# Side-chain swaps in a minibinder against major sperm protein

The target was major sperm protein from Rhabditomorpha, a protein whose filaments drive the crawling of nematode sperm. The site combined hydrophobic and basic side chains on a group of strands with nearby loops and helices.

Target sequence: MLYDSEDHSLFLTPRVCYFSAAKGGASRHMMVNGSSQRMAIKIKCSNNEIFRVSPVYCMLEPGGSQRLQIVRDPGEAKTDKIVLLYRYTTLTNPRDVFTDLEGDDGMFPTHKKIIALVARDDIDFTLAPTTNLKSILKAYPQC

Starting binder, 64 residues: VNDDEIRIEIVRKIVKGITIYIVYGVGPKGNKYELLPFMSLKDYKKQEKKIERVARLYVKDQEQ

Predicted complex (target, then binder):
């Protein structure tokens, strides 16, 4: 198992969240730059038809924090994900740092973290994040 | 909500033979907010001060 405790440059919590599939819902997360360097952040979602994510781009100075809000429309039960990309930078505009990753040759190292987005049809909608190991491993692959 | 009103609780859990440590931020009303898991307390301890700061930020945001 890979040792991941040394790479706490970006704190992202929670890494697993639950929605009522039938009702949709919202989840609020926190991003914190635990490093000594400025980070540019880009946030992608596996299903932009049913999820709305804010912000899509942001910049975090050392020690800076930013809320990440995820809103799901009603739909079918399924699991999706957020892919959070970050790069260290001296630039001031996060969009300039992410010059369209589909066309970028990857000159700068890009770091990645995942949020698991679990939508269920279960009757019990009093969901807190659970300790379901499969969902944890999806969000924390180094664990 | 003041920073010193927010505390950390760690719960050890065994899931399918694997031990994990679930870190919660706890607000002054007693509400618990799951932050992240660790596979070892040594790893948690290395980042404890940063996690405490994350806990304060996250709990305050949740309770607004």
């Amino acid at each position: 198992m890979l040792y991941d405790s040394e790479d706490h440059s970006l704190f992202l919590t929670p890494r697993v969240c639950y929605f009522s599939a039938a009702k949709g819902g919202a989840s609020r997360h926190m991003m914190v730059n635990g490093s000594s360097q400025r980070m540019a952040i880009k946030i992608k979602c596996s299903n932009n038809e049913i999820f709305r994510v804010s912000p899509v781009y942001c910049m975090l100075e050392p020690g800076g924090s930013q809320r990440l809000q995820i809103v799901r429309d009603p739909g079918e039960a399924k699991t999706d994900k957020i892919v959070l990309l970050y790069r260290y930078t001296t630039l001031t505009n996060p969009r300039d740092v992410f010059t369209d990753l589909e066309g970028d040759d990857g000159m700068f190292p890009t770091h990645k973290k995942i949020i698991a987005l679990v939508a269920r049809d279960d009757i019990d909608f009093t969901l807190a994040p659970t300790t379901n190991l499969k969902s944890i491993l999806k969000a924390y692959p180094q664990c | 909500v003041n920073d010193d009103e927010i505390r950390i609780e760690i719960v050890r859990k065994i899931v399918k033979g694997i031990t994990i440590y679930i870190v919660y931020g706890v607000g002054p009303k007693g509400n618990k907010y799951e932050l992240l898991p660790f596979m070892s307390l040594k790893d948690y301890k290395k980042q404890e001060k940063k996690i405490e700061r994350v806990a304060r930020l996250y709990v305050k945001d949740q309770e607004q």

All structures and binding outcomes were predictions from modeling, not measurements. Initially, the binder's helix lay across target Phe11, Met30 and Val32, and its third strand met target Thr13. Each mutant was made from the best design so far, the incumbent, and compared with it. Residues belong to the binder unless marked as the target's.

1. Were the binder to take on Gln62 to Trp, the predicted result would be a large loss of binding. Near the end of the helix, Gln62 had hydrogen-bonded to the backbone of target Arg28. The mutant could not be placed reliably on the target, so a poor fit of the bulky indole at this polar contact was only an inference.

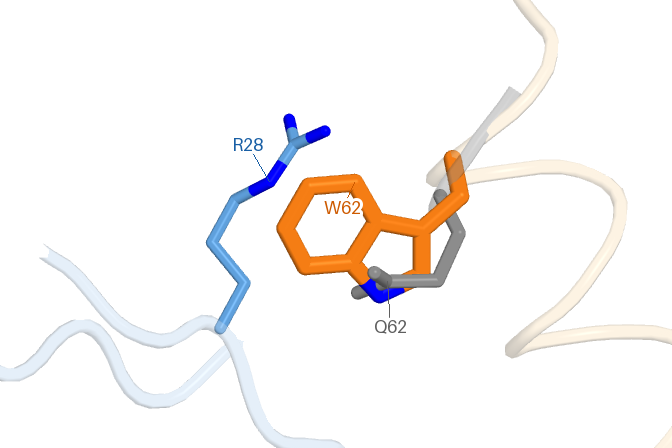
Gln62 to Trp beside target Arg28, overlaid on the earlier pose, with the old side chain gray, the new one orange and the target blue. Throughout, dashed lines are the polar contacts of just the one model drawn; only those that persist from model to model count as bonds in the text.

2. Benchmarked against the incumbent, the mutant with Leu35 to Glu and Asp43 to Ser ranked lower for predicted binding. Leu35, in the third strand, had made a backbone hydrogen bond to target Thr13, and helix residue Asp43 had rested against target Tyr3. No dependable arrangement emerged, and neither swap could be blamed alone.

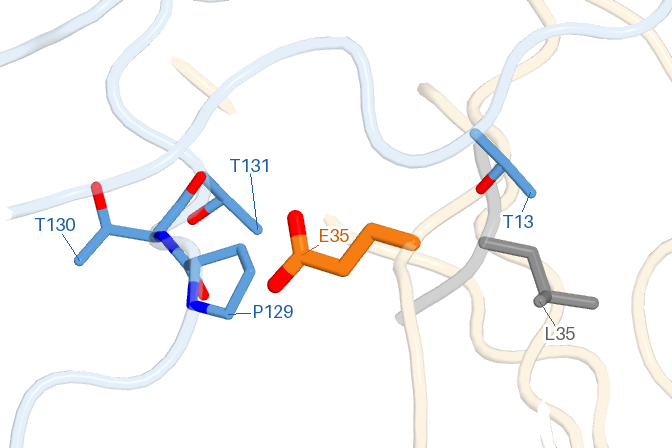
Leu35 to Glu, overlaid on the earlier pose, with target Thr13, Pro129, Thr130 and Thr131.

3. Arg53 to Gln with Leu57 to Thr was predicted to be strongly detrimental to binding. On the helix, Arg53 had hydrogen-bonded to the backbone of target Gly63, and Leu57 had packed against target Val32. Shorter reach at 53 or reduced hydrophobicity at 57 may have mattered, but the mutant's placement was too uncertain to tell.

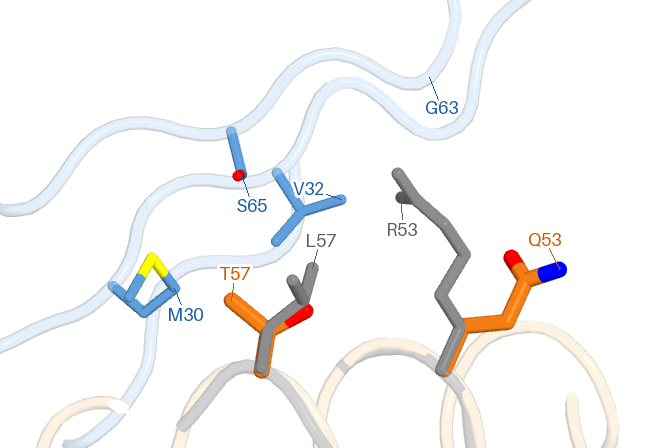
Arg53 to Gln and Leu57 to Thr, overlaid on the earlier pose, with target Met30, Val32, Gly63 and Ser65.

4. For Leu36 to Trp, the computed change in binding was an increase. This third-strand leucine had only grazed target Thr13 and Tyr140, whereas tryptophan packed against both and against target Phe11. The broad ring plausibly filled space that leucine left open. Although Tyr58 lost its contacts with target Arg28 and His29, the mutant replaced the starting design as incumbent.

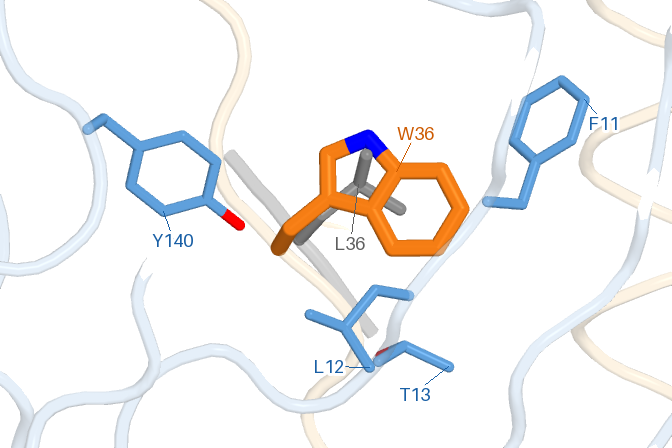
Leu36 to Trp among target Phe11, Leu12, Thr13 and Tyr140.

5. Introducing Ile20 to Val and Tyr58 to Trp gave much looser predicted binding. Ile20, in the second strand, had made only glancing contact, while Tyr58 on the helix had nestled against target Thr13, Pro14 and Met30. The larger ring may not have fitted there, but the complex was uncertain and neither swap was tested alone.

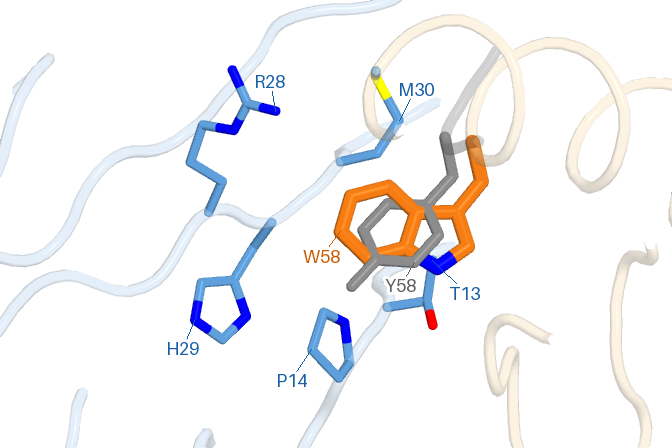
Tyr58 to Trp with target Thr13, Pro14, Arg28, His29 and Met30.

6. Were Lys50 to Thr adopted, the expected result would be a loss of binding. Threonine kept this helix position against target Phe11 but gave up lysine's hydrogen bond to the backbone of target Gly34, presumably for lack of reach. The binder shifted and Gln47 gained a hydrogen bond to target His8, which apparently did not compensate.

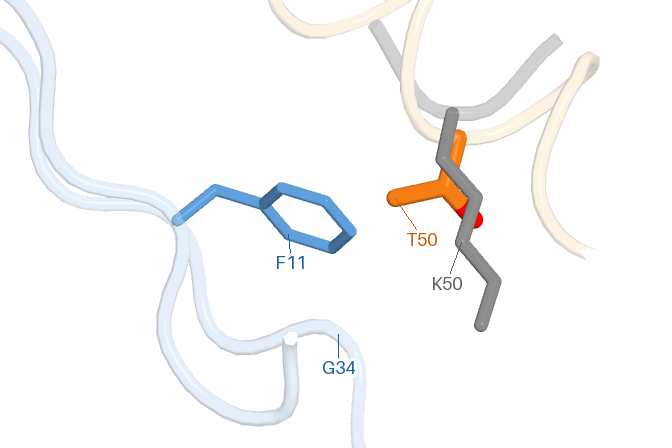
Lys50 to Thr beside target Phe11 and Gly34.

7. Set against the incumbent, the mutant with Lys16 to Asp and Trp36 to Ile ranked far lower for modeled binding. Loop residue Lys16 had lacked a stable partner, whereas Trp36 had engaged target Phe11, Thr13 and Tyr140. Loss of the aromatic surface was a plausible cause, although the charge reversal could not be excluded and no trustworthy pose was obtained.

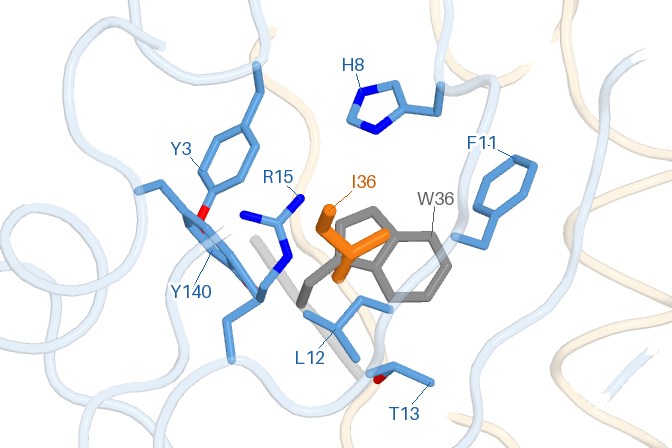
Trp36 to Ile with target residues including Phe11, Thr13 and Tyr140.

8. Trp36 to Phe with Gln47 to Asn was predicted to benefit binding, and both swaps were kept. In a shifted pose, Phe36 retained only the packing on target Phe11, while Asn47 on the helix stayed against target His8 and added a hydrogen bond to it. At target Arg28, Tyr58 regained its bond to the backbone and Asp61 formed a salt bridge. These polar gains may have outweighed the reduced ring contact.

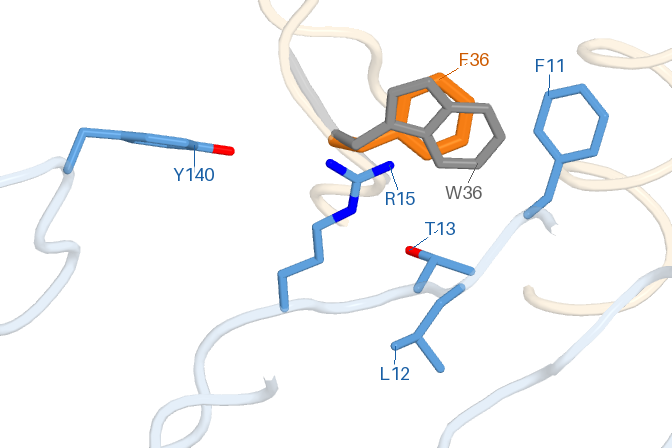
Trp36 to Phe near target Phe11, Thr13 and Tyr140, with the old binder overlaid on the new pose.

9. For Phe38 to Val with Leu41 to Glu, computed binding increased, making this mutant the incumbent. Neither original residue had held a lasting contact. Val38, in the third strand, now met target Tyr3, while Glu41 on the helix remained free of the target. As the binder moved, Asp43 gained a hydrogen bond to target Ser5, Leu35 stopped packing on target Thr13, and Tyr58 lost its bond to target Arg28. This mixed exchange did not clearly explain the gain.

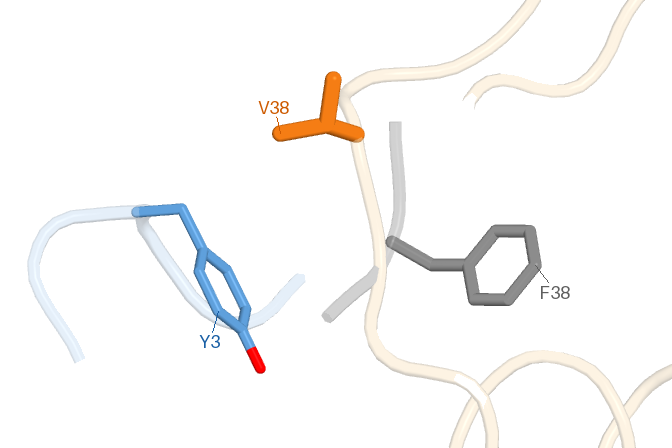
Phe38 to Val beside target Tyr3, with the old binder overlaid on the new pose.

10. Introducing Asp43 to Glu and Asn47 to Gln loosened predicted binding. Each swap lengthened a helix side chain by one methylene, and the pose changed. Glu43 lost the hydrogen bond to target Ser5 and merely brushed its neighbors, while Gln47 touched target His8 without bonding to it. The shorter pair seemed to position its polar groups better.

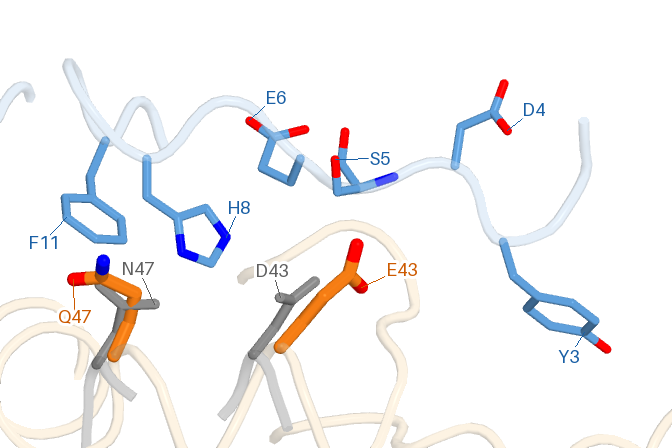
Asp43 to Glu and Asn47 to Gln with target residues including Tyr3, Ser5 and His8.

11. Were the binder to carry Lys50 to Ile, Leu57 to Ala and Tyr58 to Ala, a large loss of binding would be expected. Lys50 had contacted target Phe11 and Gly34, Leu57 had touched the target only lightly, and Tyr58 had covered target Thr13, Pro14 and Met30. No convincing complex resulted, perhaps because the helix lost both hydrophobic bulk and lysine's hydrogen bond.

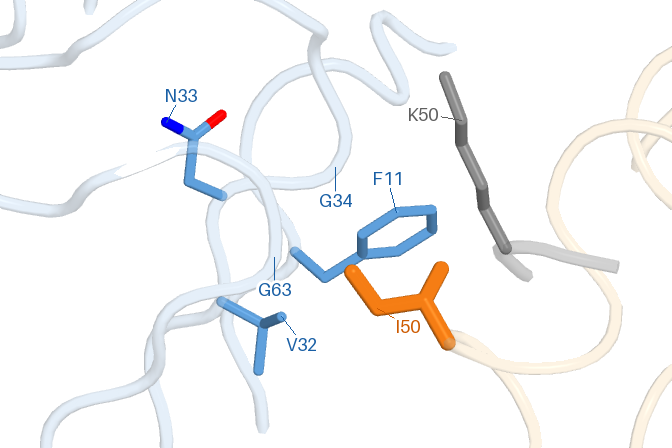
Lys50 to Ile with target Phe11, Val32, Asn33, Gly34 and Gly63.

12. Compared with the incumbent, the mutant with Lys50 to Thr, Ile51 to Val and Glu52 to Arg ranked higher for predicted binding, and all three helix swaps were carried forward. Thr50 again kept target Phe11 and lost target Gly34, Val51 eased away from target Phe11, and Arg52 found no steady partner. In the altered pose, Phe36, Asn47 and Leu57 gained packing on target Thr13, Phe11 and Met30, respectively, though Asn47 lost its bond to target His8 and Pro37 left target Arg15. Since Thr50 alone had been unfavorable, the gain probably depended on its companions or on the intervening swaps.

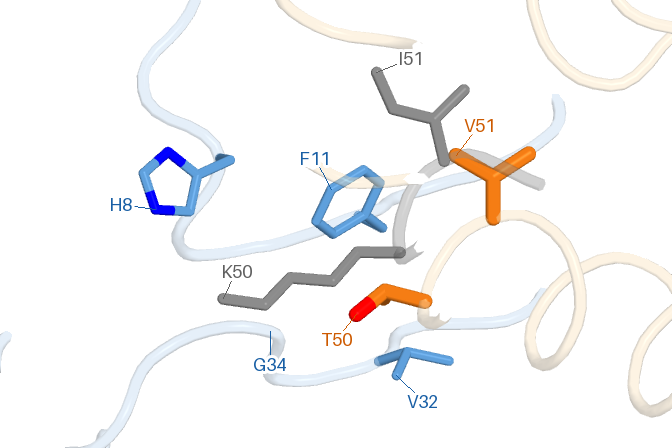
Lys50 to Thr and Ile51 to Val with target His8, Phe11, Val32 and Gly34.

13. The combination of Ile20 to Tyr, Asp43 to Phe and Lys46 to Tyr was predicted to be highly detrimental to binding. Of the original residues, only Lys46 on the helix had kept a steady contact, with target His8. The added rings may have crowded the interface, but without a reliable pose the cause remained open.

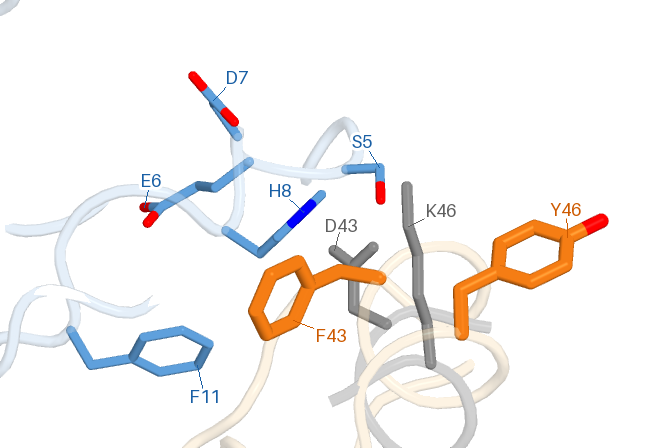
Asp43 to Phe and Lys46 to Tyr, overlaid on the earlier pose, near target Ser5, Glu6, Asp7 and His8.

14. For Leu57 to Ile, the computed change in binding was a large decrease. Isoleucine still lay against target Met30, but neighboring Tyr58 no longer did, and Phe36 lost target Thr13. Branching closer to the helix backbone may have disturbed the surrounding packing, even with size and hydrophobicity conserved.

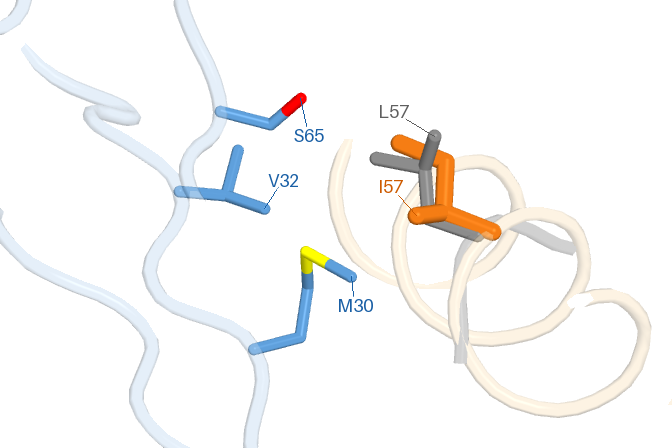
Leu57 to Ile with target Met30, Val32 and Ser65.

15. Introducing Pro37 to Phe tightened predicted binding, and the swap was retained. The third-strand proline had rested on target Ile136 and Tyr140, whereas phenylalanine packed against target Thr13. Leu35 traded its backbone hydrogen bond to that threonine for packing, Phe36 moved from target Phe11 and Thr13 to target Thr131, and Val15 reached target Leu133. The benefit may have come from this wider rearrangement as well as from the new ring.

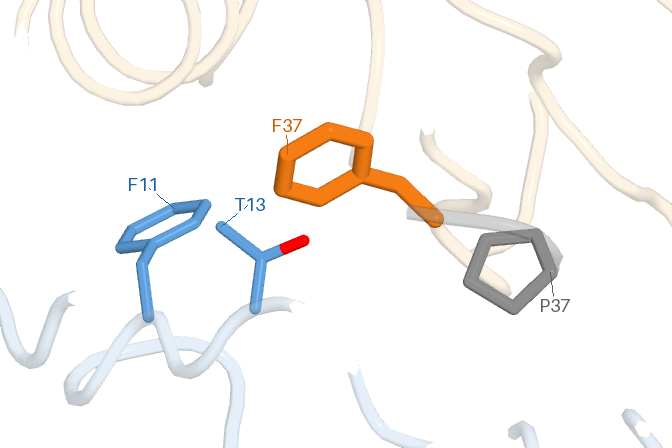
Pro37 to Phe near target Phe11 and Thr13, with the old binder overlaid on the new pose.

16. Were Phe37 to Pro, Glu41 to Leu and Thr50 to Leu adopted together, the predicted result would be a large loss of binding. Pro37 only skimmed target Tyr3, Leu41 had no stable contact, and Leu50 met target Phe11 and Gly34. The binder shifted, restoring the Leu35 backbone bond and the contact of Phe36 with target Phe11, but Ile18, Leu35 and Phe36 lost their packing on target Tyr3, Thr13 and Thr131, respectively. Removing Phe37 probably contributed, although the other swaps may have shared the cost.

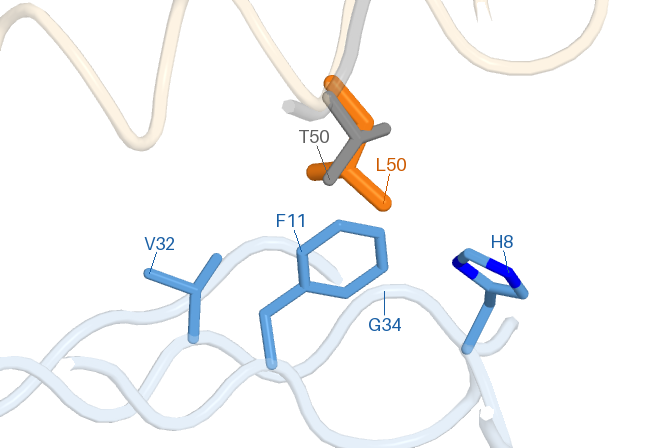
Thr50 to Leu with target His8, Phe11, Val32 and Gly34.

The best design was mutant 15, which ranked far above the start for predicted binding. Its net changes were Leu36 to Phe, Pro37 to Phe, Phe38 to Val, Leu41 to Glu, Gln47 to Asn, Lys50 to Thr, Ile51 to Val and Glu52 to Arg.

Final binder: VNDDEIRIEIVRKIVKGITIYIVYGVGPKGNKYELFFVMSEKDYKKNEKTVRRVARLYVKDQEQ

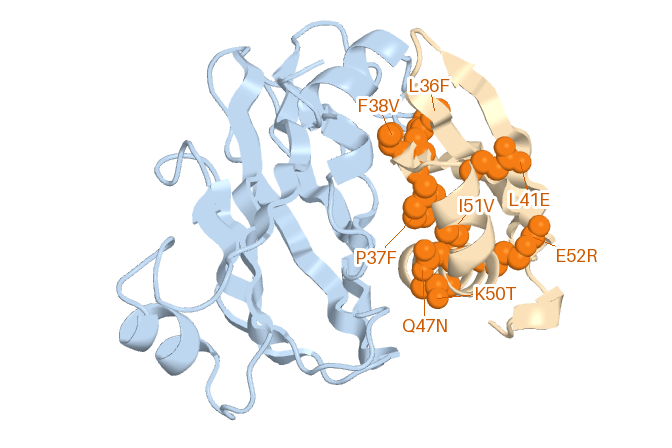
The whole final complex, with the target pale blue, the binder pale orange and side chains that differ from the start as orange spheres.

The predictions favored a helix that covered target Phe11, Val32, Met30, Thr13 and Pro14 with Val54, Leu57 and Tyr58, assisted by compact Asn47 and Thr50 at target Phe11. Polar contacts bordered this patch: Asp43 with target His8, Arg53 and Gln62 with the backbones of target Gly63 and Arg28, and Asp61 with target Arg28 and Arg67. On the strands, they favored aromatic rings at 36 and 37, while aliphatic Val15, Ile18, Ile20 and Val38 met target Leu133, Leu137, Ile136 and Tyr140.

The clearest choices to avoid, by prediction, were tryptophan at 62 and isoleucine at 57. Replacing Tyr58, removing the ring at 36 and enlarging the side chains at 43 and 47 were also disfavored, though only in combined swaps. Threonine at 50 was favored only in the company of other changes.